Q: A phenylalanine at the very end of the target chain sits in the site this nanobody faces. The target is a DUF2622 domain-containing protein.

Its sequence is: MSKYIVRVELRDSESADYNELHEKMNAFGFYRFAKFTGSDDFYNLPDAEYMFYGTKATETVSYVGHLAKNVAEKIRKNPKVVVTEVKDLFQLGLDKF

The starting nanobody is: QVQLVESGGGLVQPGGSLRLSCAASGFTFSEYGMNWVRQPPGKGLEWVSGITLDGDFTTYADSVEGRFTIIRDNDKKMVYLQMTSLKTEDTAVYYCARYSASSRLGGFSHEGQGTQVTVSS

A model of the two together, with the target as the first chain:
Amino acid sequence: MSKYIVRVELRDSESADYNELHEKMNAFGFYRFAKFTGSDDFYNLPDAEYMFYGTKATETVSYVGHLAKNVAEKIRKNPKVVVTEVKDLFQLGLDKF
Amino acid sequence: QVQLVESGGGLVQPGGSLRLSCAASGFTFSEYGMNWVRQPPGKGLEWVSGITLDGDFTTYADSVEGRFTIIRDNDKKMVYLQMTSLKTEDTAVYYCARYSASSRLGGFSHEGQGTQVTVSS
């Protein structure tokens, strides 16, 4: 299983657009929370960040990035998307789930 | 009005199996990802599993991977959690949930009373 942190930034957006983004992203398997190494607790990710769990060989960084971009484009044109495959996660100051 | 009604919980011995059900109404079920969350005694909510709107992708917390299976039936507006190889650590109230846009700080809203699962020898 691969873990991806996905950051999405909409262009020319209003605050309500991010509410819709979070709902649509969750519908496609992007989660607003993650478990960090050294804790049994889940934490809420910073705004515009998502966790995606890749379980298939086809779920590469580019696949995940295109999926995220396609979802976000239903809301605003040409969103900014970065995908990072992660080994470990560390946090300070996040709110528990 | 959104309603999620959980059922199928009970008392089971370690290594046992249960199947939880969730009946959804009051929203367009097929447009939402669905999730199971649980609350162990005296602790906060813990995410267990999620399924995409069309059922193509399922995701599990590490603690339940390989033991639990999430299933949805969009025609019947149902979500299920098939649990096997149950452990005492799985003891909790289980809720099905959808992601709420109004929860900017990332919580799932649980809309029902939940169903109690107790794993005890």
């Amino acid at each position: 299983m691969s873990k991806y942190i996905v950051r999405v930034e909409l262009r020319d957006s209003e605050s309500a657009d991010y509410n819709e983004l979070h709902e649509k992203m969750n519908a496609f398997g992007f989660y607003r929370f993650a478990k960090f190494t050294g804790s049994d607790d889940f934490y809420n990710l910073p705004d515009a960040e998502y966790m995606f769990y890749g379980t298939k060989a086809t779920e590469t960084v580019s696949y995940v990035g295109h999926l995220a971009k396609n979802v976000a484009e239903k809301i605003r044109k040409n969103p900014k998307v970065v995908v990072t495959e992660v080994k470990d996660l560390f946090q300070l100051g996040l709110d528990k789930f | 009005q959104v309603q999620l009604v959980e059922s199928g919980g009970g008392l089971v011995q370690p290594g046992g199996s249960l199947r939880l059900s969730c009946a959804a109404s009051g929203f367009t079920f097929s447009e939402y990802g669905m999730n199971w969350v649980r609350q162990p005694p005296g602790k906060g909510l813990e995410w267990v599993s999620g399924i995409t709107l069309d059922g193509d992708f399922t995701t599990y917390a590490d603690s339940v991977e390989g033991r639990f299976t999430i299933i949805r039936d969009n025609d019947k507006k149902m979500v299920y959690l098939q649990m096997t190889s149950l452990k005492t650590e799985d003891t909790a109230v289980y809720y099905c949930a959808r992601y709420s846009a109004s929860s900017r700080l990332g919580g799932f809203s649980h809309e029902g009373q939940g169903t109690q699962v107790t794993v005890s020898s």

How do the two meet?

A: That residue is the target's Phe97, which lies against the binder's Val37, Trp47 and Phe108. The target also offers the rings of Tyr31, Phe33 and Phe42, a helical face from Asn19 to Phe28, and a patch around Tyr53, Lys56 and Glu59. Numbering runs sequentially along each chain, without an antibody scheme. Every structure and outcome here is computed rather than measured.

Q: How does isoleucine in place of the binder's Thr52 compare with the starting design, our first incumbent?

A: It is predicted to fall far short. Thr52, in CDR2, rests against the target's Ala27 and Phe28 at the end of the helix. The variant has no reliable pose, so the cause is uncertain, but a larger side chain without the hydroxyl may fit poorly here.

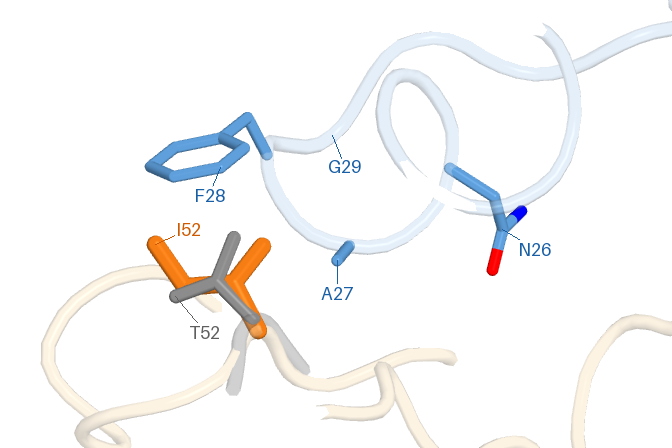
Isoleucine in place of Thr52 near target Asn26 to Gly29, with the old side chain gray, the new one orange and target residues blue. The close-ups each come from a single predicted structure, whose polar contacts are dashed; some don't hold up in repeat predictions, and the text doesn't count them.

Q: Is serine in place of Arg104 a gain, a loss or neutral?

A: Neutral, by prediction, so arginine stays. This CDR3 residue only grazes the target's Arg32 and Asp47, and serine makes no lasting contact. The binder's Ala101 also slips away from target Glu23, apparently at little cost.

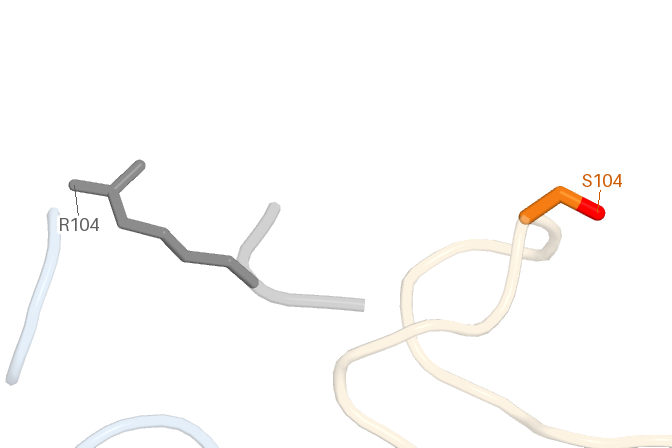
Serine in place of Arg104, with the old binder laid onto the new pose and no target residue close enough to draw.

Q: Can alanine in place of Gly33 be regarded as beneficial?

A: No, it is predicted to be detrimental. Gly33, in CDR1, lies just within reach of the target's Asn26 and Ala27, and the alanine variant cannot be placed with confidence. The helix may pass too close to allow even a methyl group.

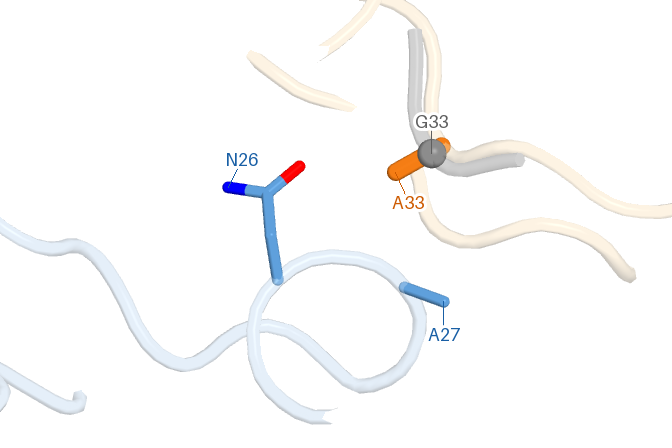
Alanine in place of Gly33, beside target Asn26 and Ala27.

Q: Does phenylalanine in place of Leu53 make the binder stick better?

A: No, predicted binding stays roughly where it is, and leucine remains. Both residues lean on the target's Ala27 and Phe28 and form a backbone-to-backbone hydrogen bond with Ala27. The ring seems to add nothing to what leucine supplies, while binder Ala101 again loses touch with target Glu23.

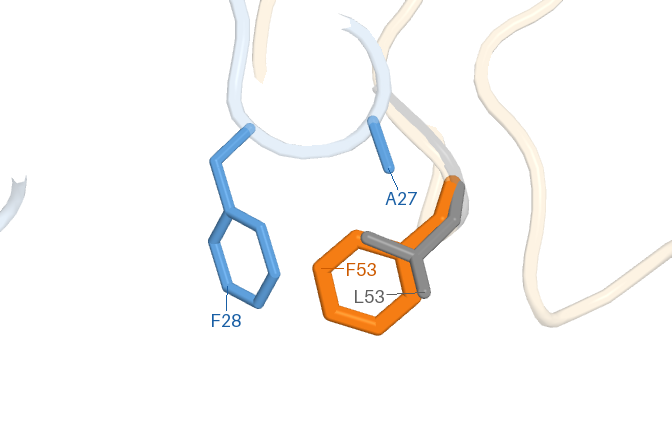
Phenylalanine in place of Leu53, beside target Ala27 and Phe28.

Q: Does histidine in place of Leu105 weaken binding?

A: No, it is predicted to strengthen it, and this variant becomes the incumbent. Leu105 offers only a backbone hydrogen bond to the target's Asn44. Histidine, with its flat polar ring, lies against target Phe97 and hydrogen bonds to that residue's backbone.

Other CDR3 contacts shift too. The binder's Arg104 and Gly106 gain backbone hydrogen bonds to target Asn44, and its Phe108 reaches target Asn26. Meanwhile binder Tyr99 leaves target Arg32, and binder Ala101 leaves target Glu23.

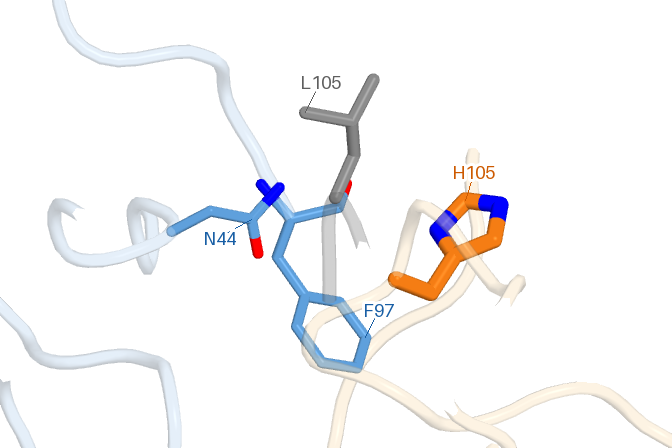
Histidine in place of Leu105 near target Asn44 and Phe97, with the old binder laid onto the new pose.

Q: Which binds more strongly, the incumbent or a variant with threonine in place of Leu53?

A: The incumbent, according to the prediction. Threonine keeps the backbone bond and the packing with target Ala27 but loses Phe28, and a contact gained between binder Val37 and target Phe97 does not compensate. Since leucine and phenylalanine both serve, this position probably needs a hydrophobic side chain long enough to reach Phe28.

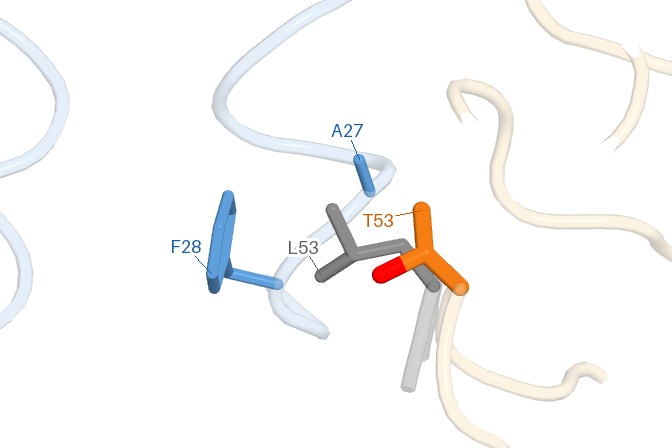
Threonine in place of Leu53, beside target Ala27 and Phe28.

Q: How does asparagine in place of Tyr99 compare with the incumbent?

A: Its predicted binding is far weaker. Tyr99, in CDR3, spreads across His22, Glu23 and Asn26 on the target helix. No dependable pose emerges with asparagine, which is probably too small to cover the same surface as the aromatic ring.

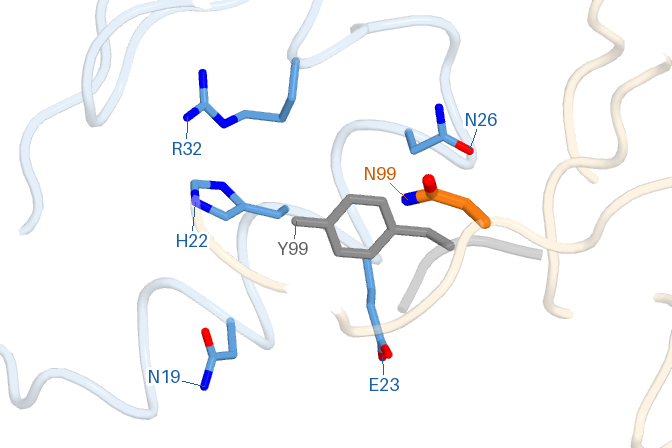
Asparagine in place of Tyr99, with target Asn19, His22, Glu23, Asn26 and Arg32.

Q: Gain, loss or neutral for leucine in place of Gly106?

A: A predicted loss. Leucine rests against the target's Asn44, but the backbone hydrogen bonds to it from binder positions 104 and 106 disappear. The binder's His105 also stops packing against target Phe97 and its Phe108 leaves Asn26, although its Tyr99 regains Arg32. Glycine may permit a loop shape that leucine cannot easily adopt.

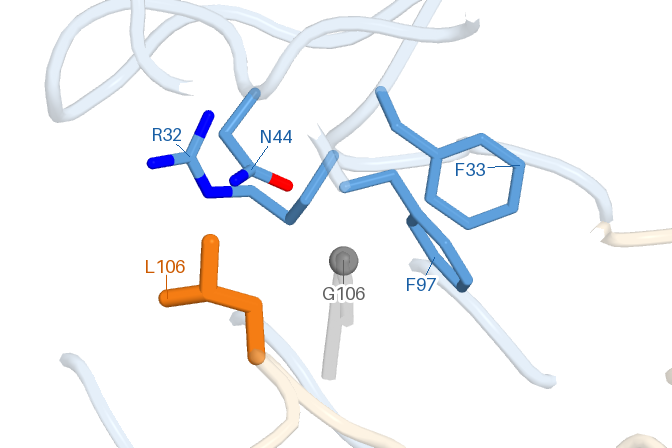
Leucine in place of Gly106, with target Arg32, Phe33, Asn44 and Phe97.

Q: Is arginine in place of Asn35 beneficial?

A: No, it is predicted to be severely detrimental. Asn35, just past the CDR1 loop, only brushes the target's Asn26 and Tyr31. The variant's pose is uncertain, but a long, charged side chain plausibly has no room beside the target's aromatic patch.

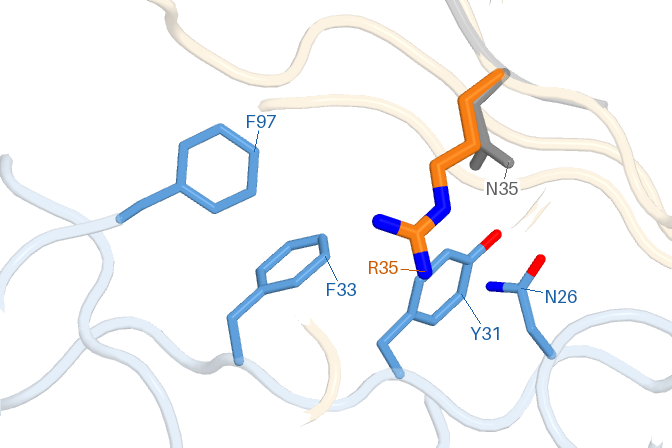
Arginine in place of Asn35, laid onto the earlier design's pose, with target Asn26, Tyr31, Phe33 and Phe97.

Q: Does leucine in place of Gly33 improve the binder's hold?

A: No, it makes predicted binding far worse. Where glycine skims the target's Asn26 and Ala27, leucine yields no trustworthy pose. The penalty exceeds alanine's, which suggests a tight space where more bulk does more harm.

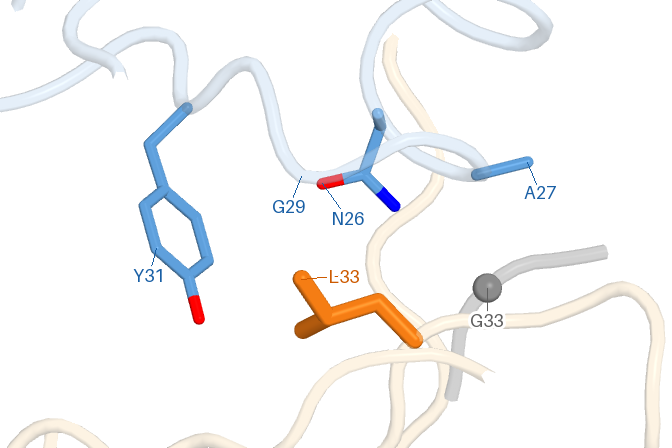
Leucine in place of Gly33, with target Asn26, Ala27, Gly29 and Tyr31.

Q: Does valine in place of His105 weaken binding?

A: No, modelled binding looks about the same, and histidine stays. Valine still touches the target's Phe97 but cannot replace the hydrogen bond. The binder's Arg104 and Gly106 lose their bonds to target Asn44, its Phe108 leaves Asn26, and its Tyr99 returns to Arg32. This round suggests that packing against Phe97 matters more than those hydrogen bonds.

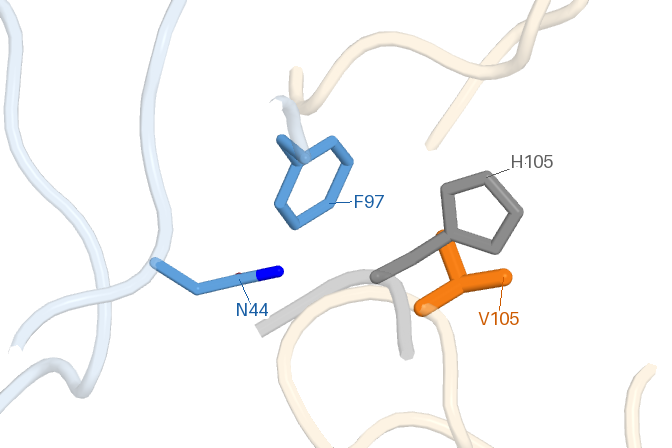
Valine in place of His105, beside target Asn44 and Phe97.

Q: How does methionine in place of Phe108 rank against the incumbent?

A: The variant is predicted to bind far more strongly and becomes the incumbent, with His105 carried along. Phe108 contacts the target's Asn26, Tyr31, Phe33 and Phe97, whereas methionine keeps only Phe33 and Phe97. Elsewhere, binder Tyr32 gains packing and a hydrogen bond with target Glu23, and binder Leu45 meets Phe97. A slimmer, flexible hydrophobic side chain may let the surrounding surfaces settle together better.

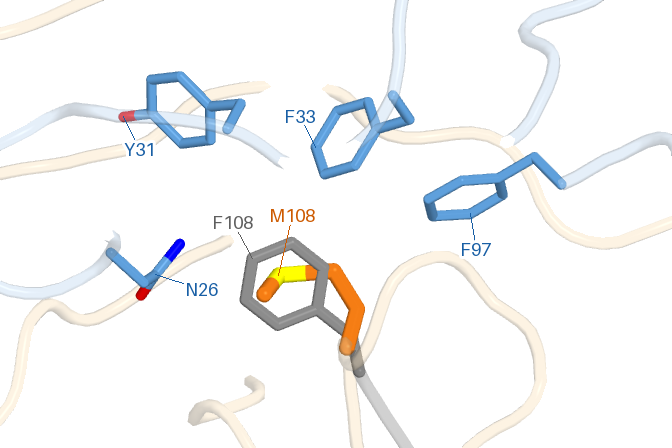
Methionine in place of Phe108, with target Asn26, Tyr31, Phe33 and Phe97.

Q: How does leucine in place of Asp56 compare?

A: It closely matches the incumbent in predicted affinity, so aspartate stays. In this incumbent, Asp56 of CDR2 has only a glancing contact with the target's Lys56, and leucine finds no stable partner. Binder Phe57 also loses target Glu59, with little apparent effect.

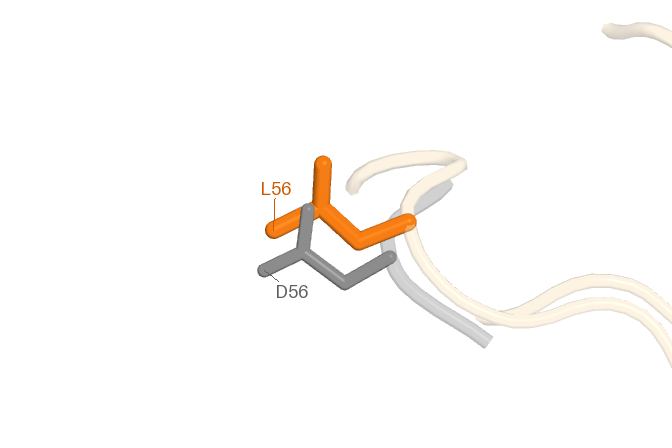
Leucine in place of Asp56, with no target residue near enough to draw.

Q: Is histidine in place of Phe57 a gain, a loss or neutral?

A: A large predicted gain, and the edit joins His105 and Met108 in the incumbent. Phe57 lies against the target's charged Lys56 and Glu59, but its ring has no polar group to offer them. Histidine hydrogen bonds to the target's Glu59 and the backbone of Tyr53 while resting on Phe52. It seems to suit this partly polar patch by combining ring packing with hydrogen bonding.

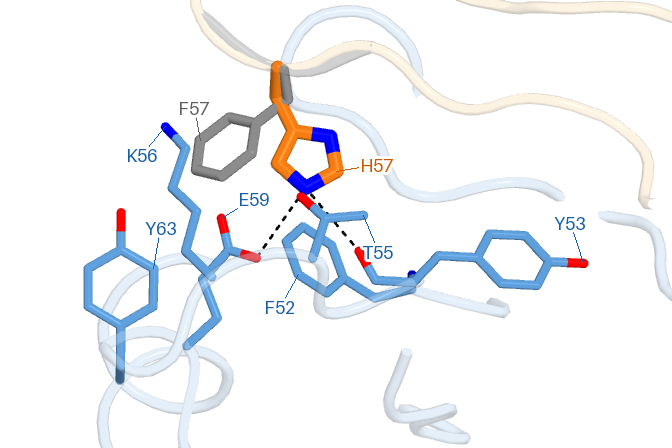
Histidine in place of Phe57, with target residues including Phe52, Tyr53, Lys56 and Glu59.

Q: Can leucine in place of His105 be regarded as beneficial in this incumbent?

A: No, it is predicted to be detrimental. Leucine holds no consistent target contact, and the binder's Arg104 and Gly106 lose their bonds to target Asn44, though its Val37 picks up Phe97. Valine sheds those same bonds without penalty in its round, so leucine's failure to pack against Phe97 is the likelier cause.

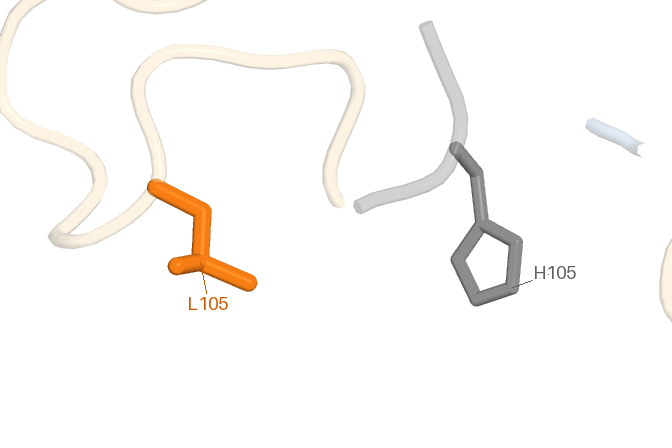
Leucine in place of His105, with the old binder laid onto the new pose and no target residue within drawing range.

Q: Does serine in place of Gly50 make the binder stick better?

A: No, predicted binding gets worse. Gly50, on the strand leading into CDR2, scarcely reaches the target's Tyr31. Serine presses against that ring, but binder Trp47 loses it and binder Ala61 loses target Phe42. A new salt bridge from binder Asp62 to target Lys35 does not make up the difference. The added side chain may nudge the aromatic patch away from the framework.

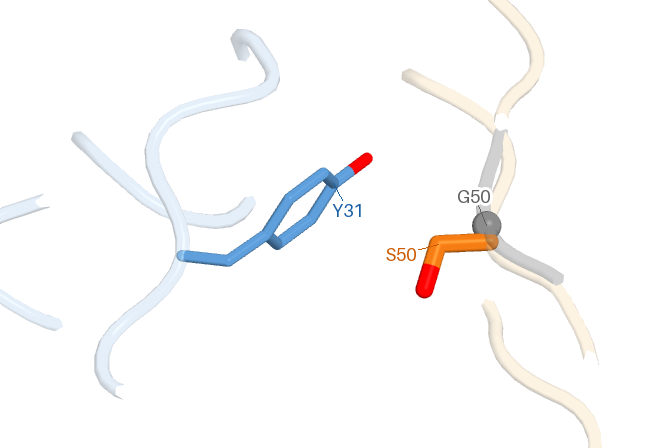
Serine in place of Gly50, beside target Tyr31.

Q: Which design ranks best overall?

A: The one carrying His57, His105 and Met108. It ranks far above the start in predicted binding, and its interface is modelled with confidence.

Its sequence is: QVQLVESGGGLVQPGGSLRLSCAASGFTFSEYGMNWVRQPPGKGLEWVSGITLDGDHTTYADSVEGRFTIIRDNDKKMVYLQMTSLKTEDTAVYYCARYSASSRHGGMSHEGQGTQVTVSS

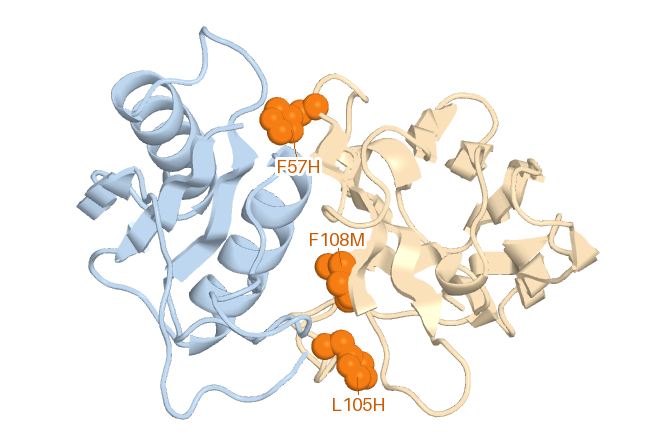
The whole final complex, with the target pale blue, the binder pale orange and side chains that differ from the start as orange spheres.

Q: What does this target want from a binder?

A: Around the target's Phe33 and Phe97, the predictions favor flexible methionine over phenylalanine at binder position 108, and a residue at 105 that packs against Phe97, as histidine and valine do. The binder's Trp47 spans the same aromatic patch, though no edit tests it. Along the target helix, they favor the binder's broad Tyr99 ring, compact Thr52 and a sizeable hydrophobic residue at 53. Beside target Tyr53 and Glu59, they favor a hydrogen-bonding ring, histidine, at 57.

Binder positions 56 and 104 tolerate the edits tried. The predictions argue against replacing the glycines at 33, 50 and 106, or putting arginine at 35. A residue that hardly meets this target may still need to stay small so that its neighbours can reach it.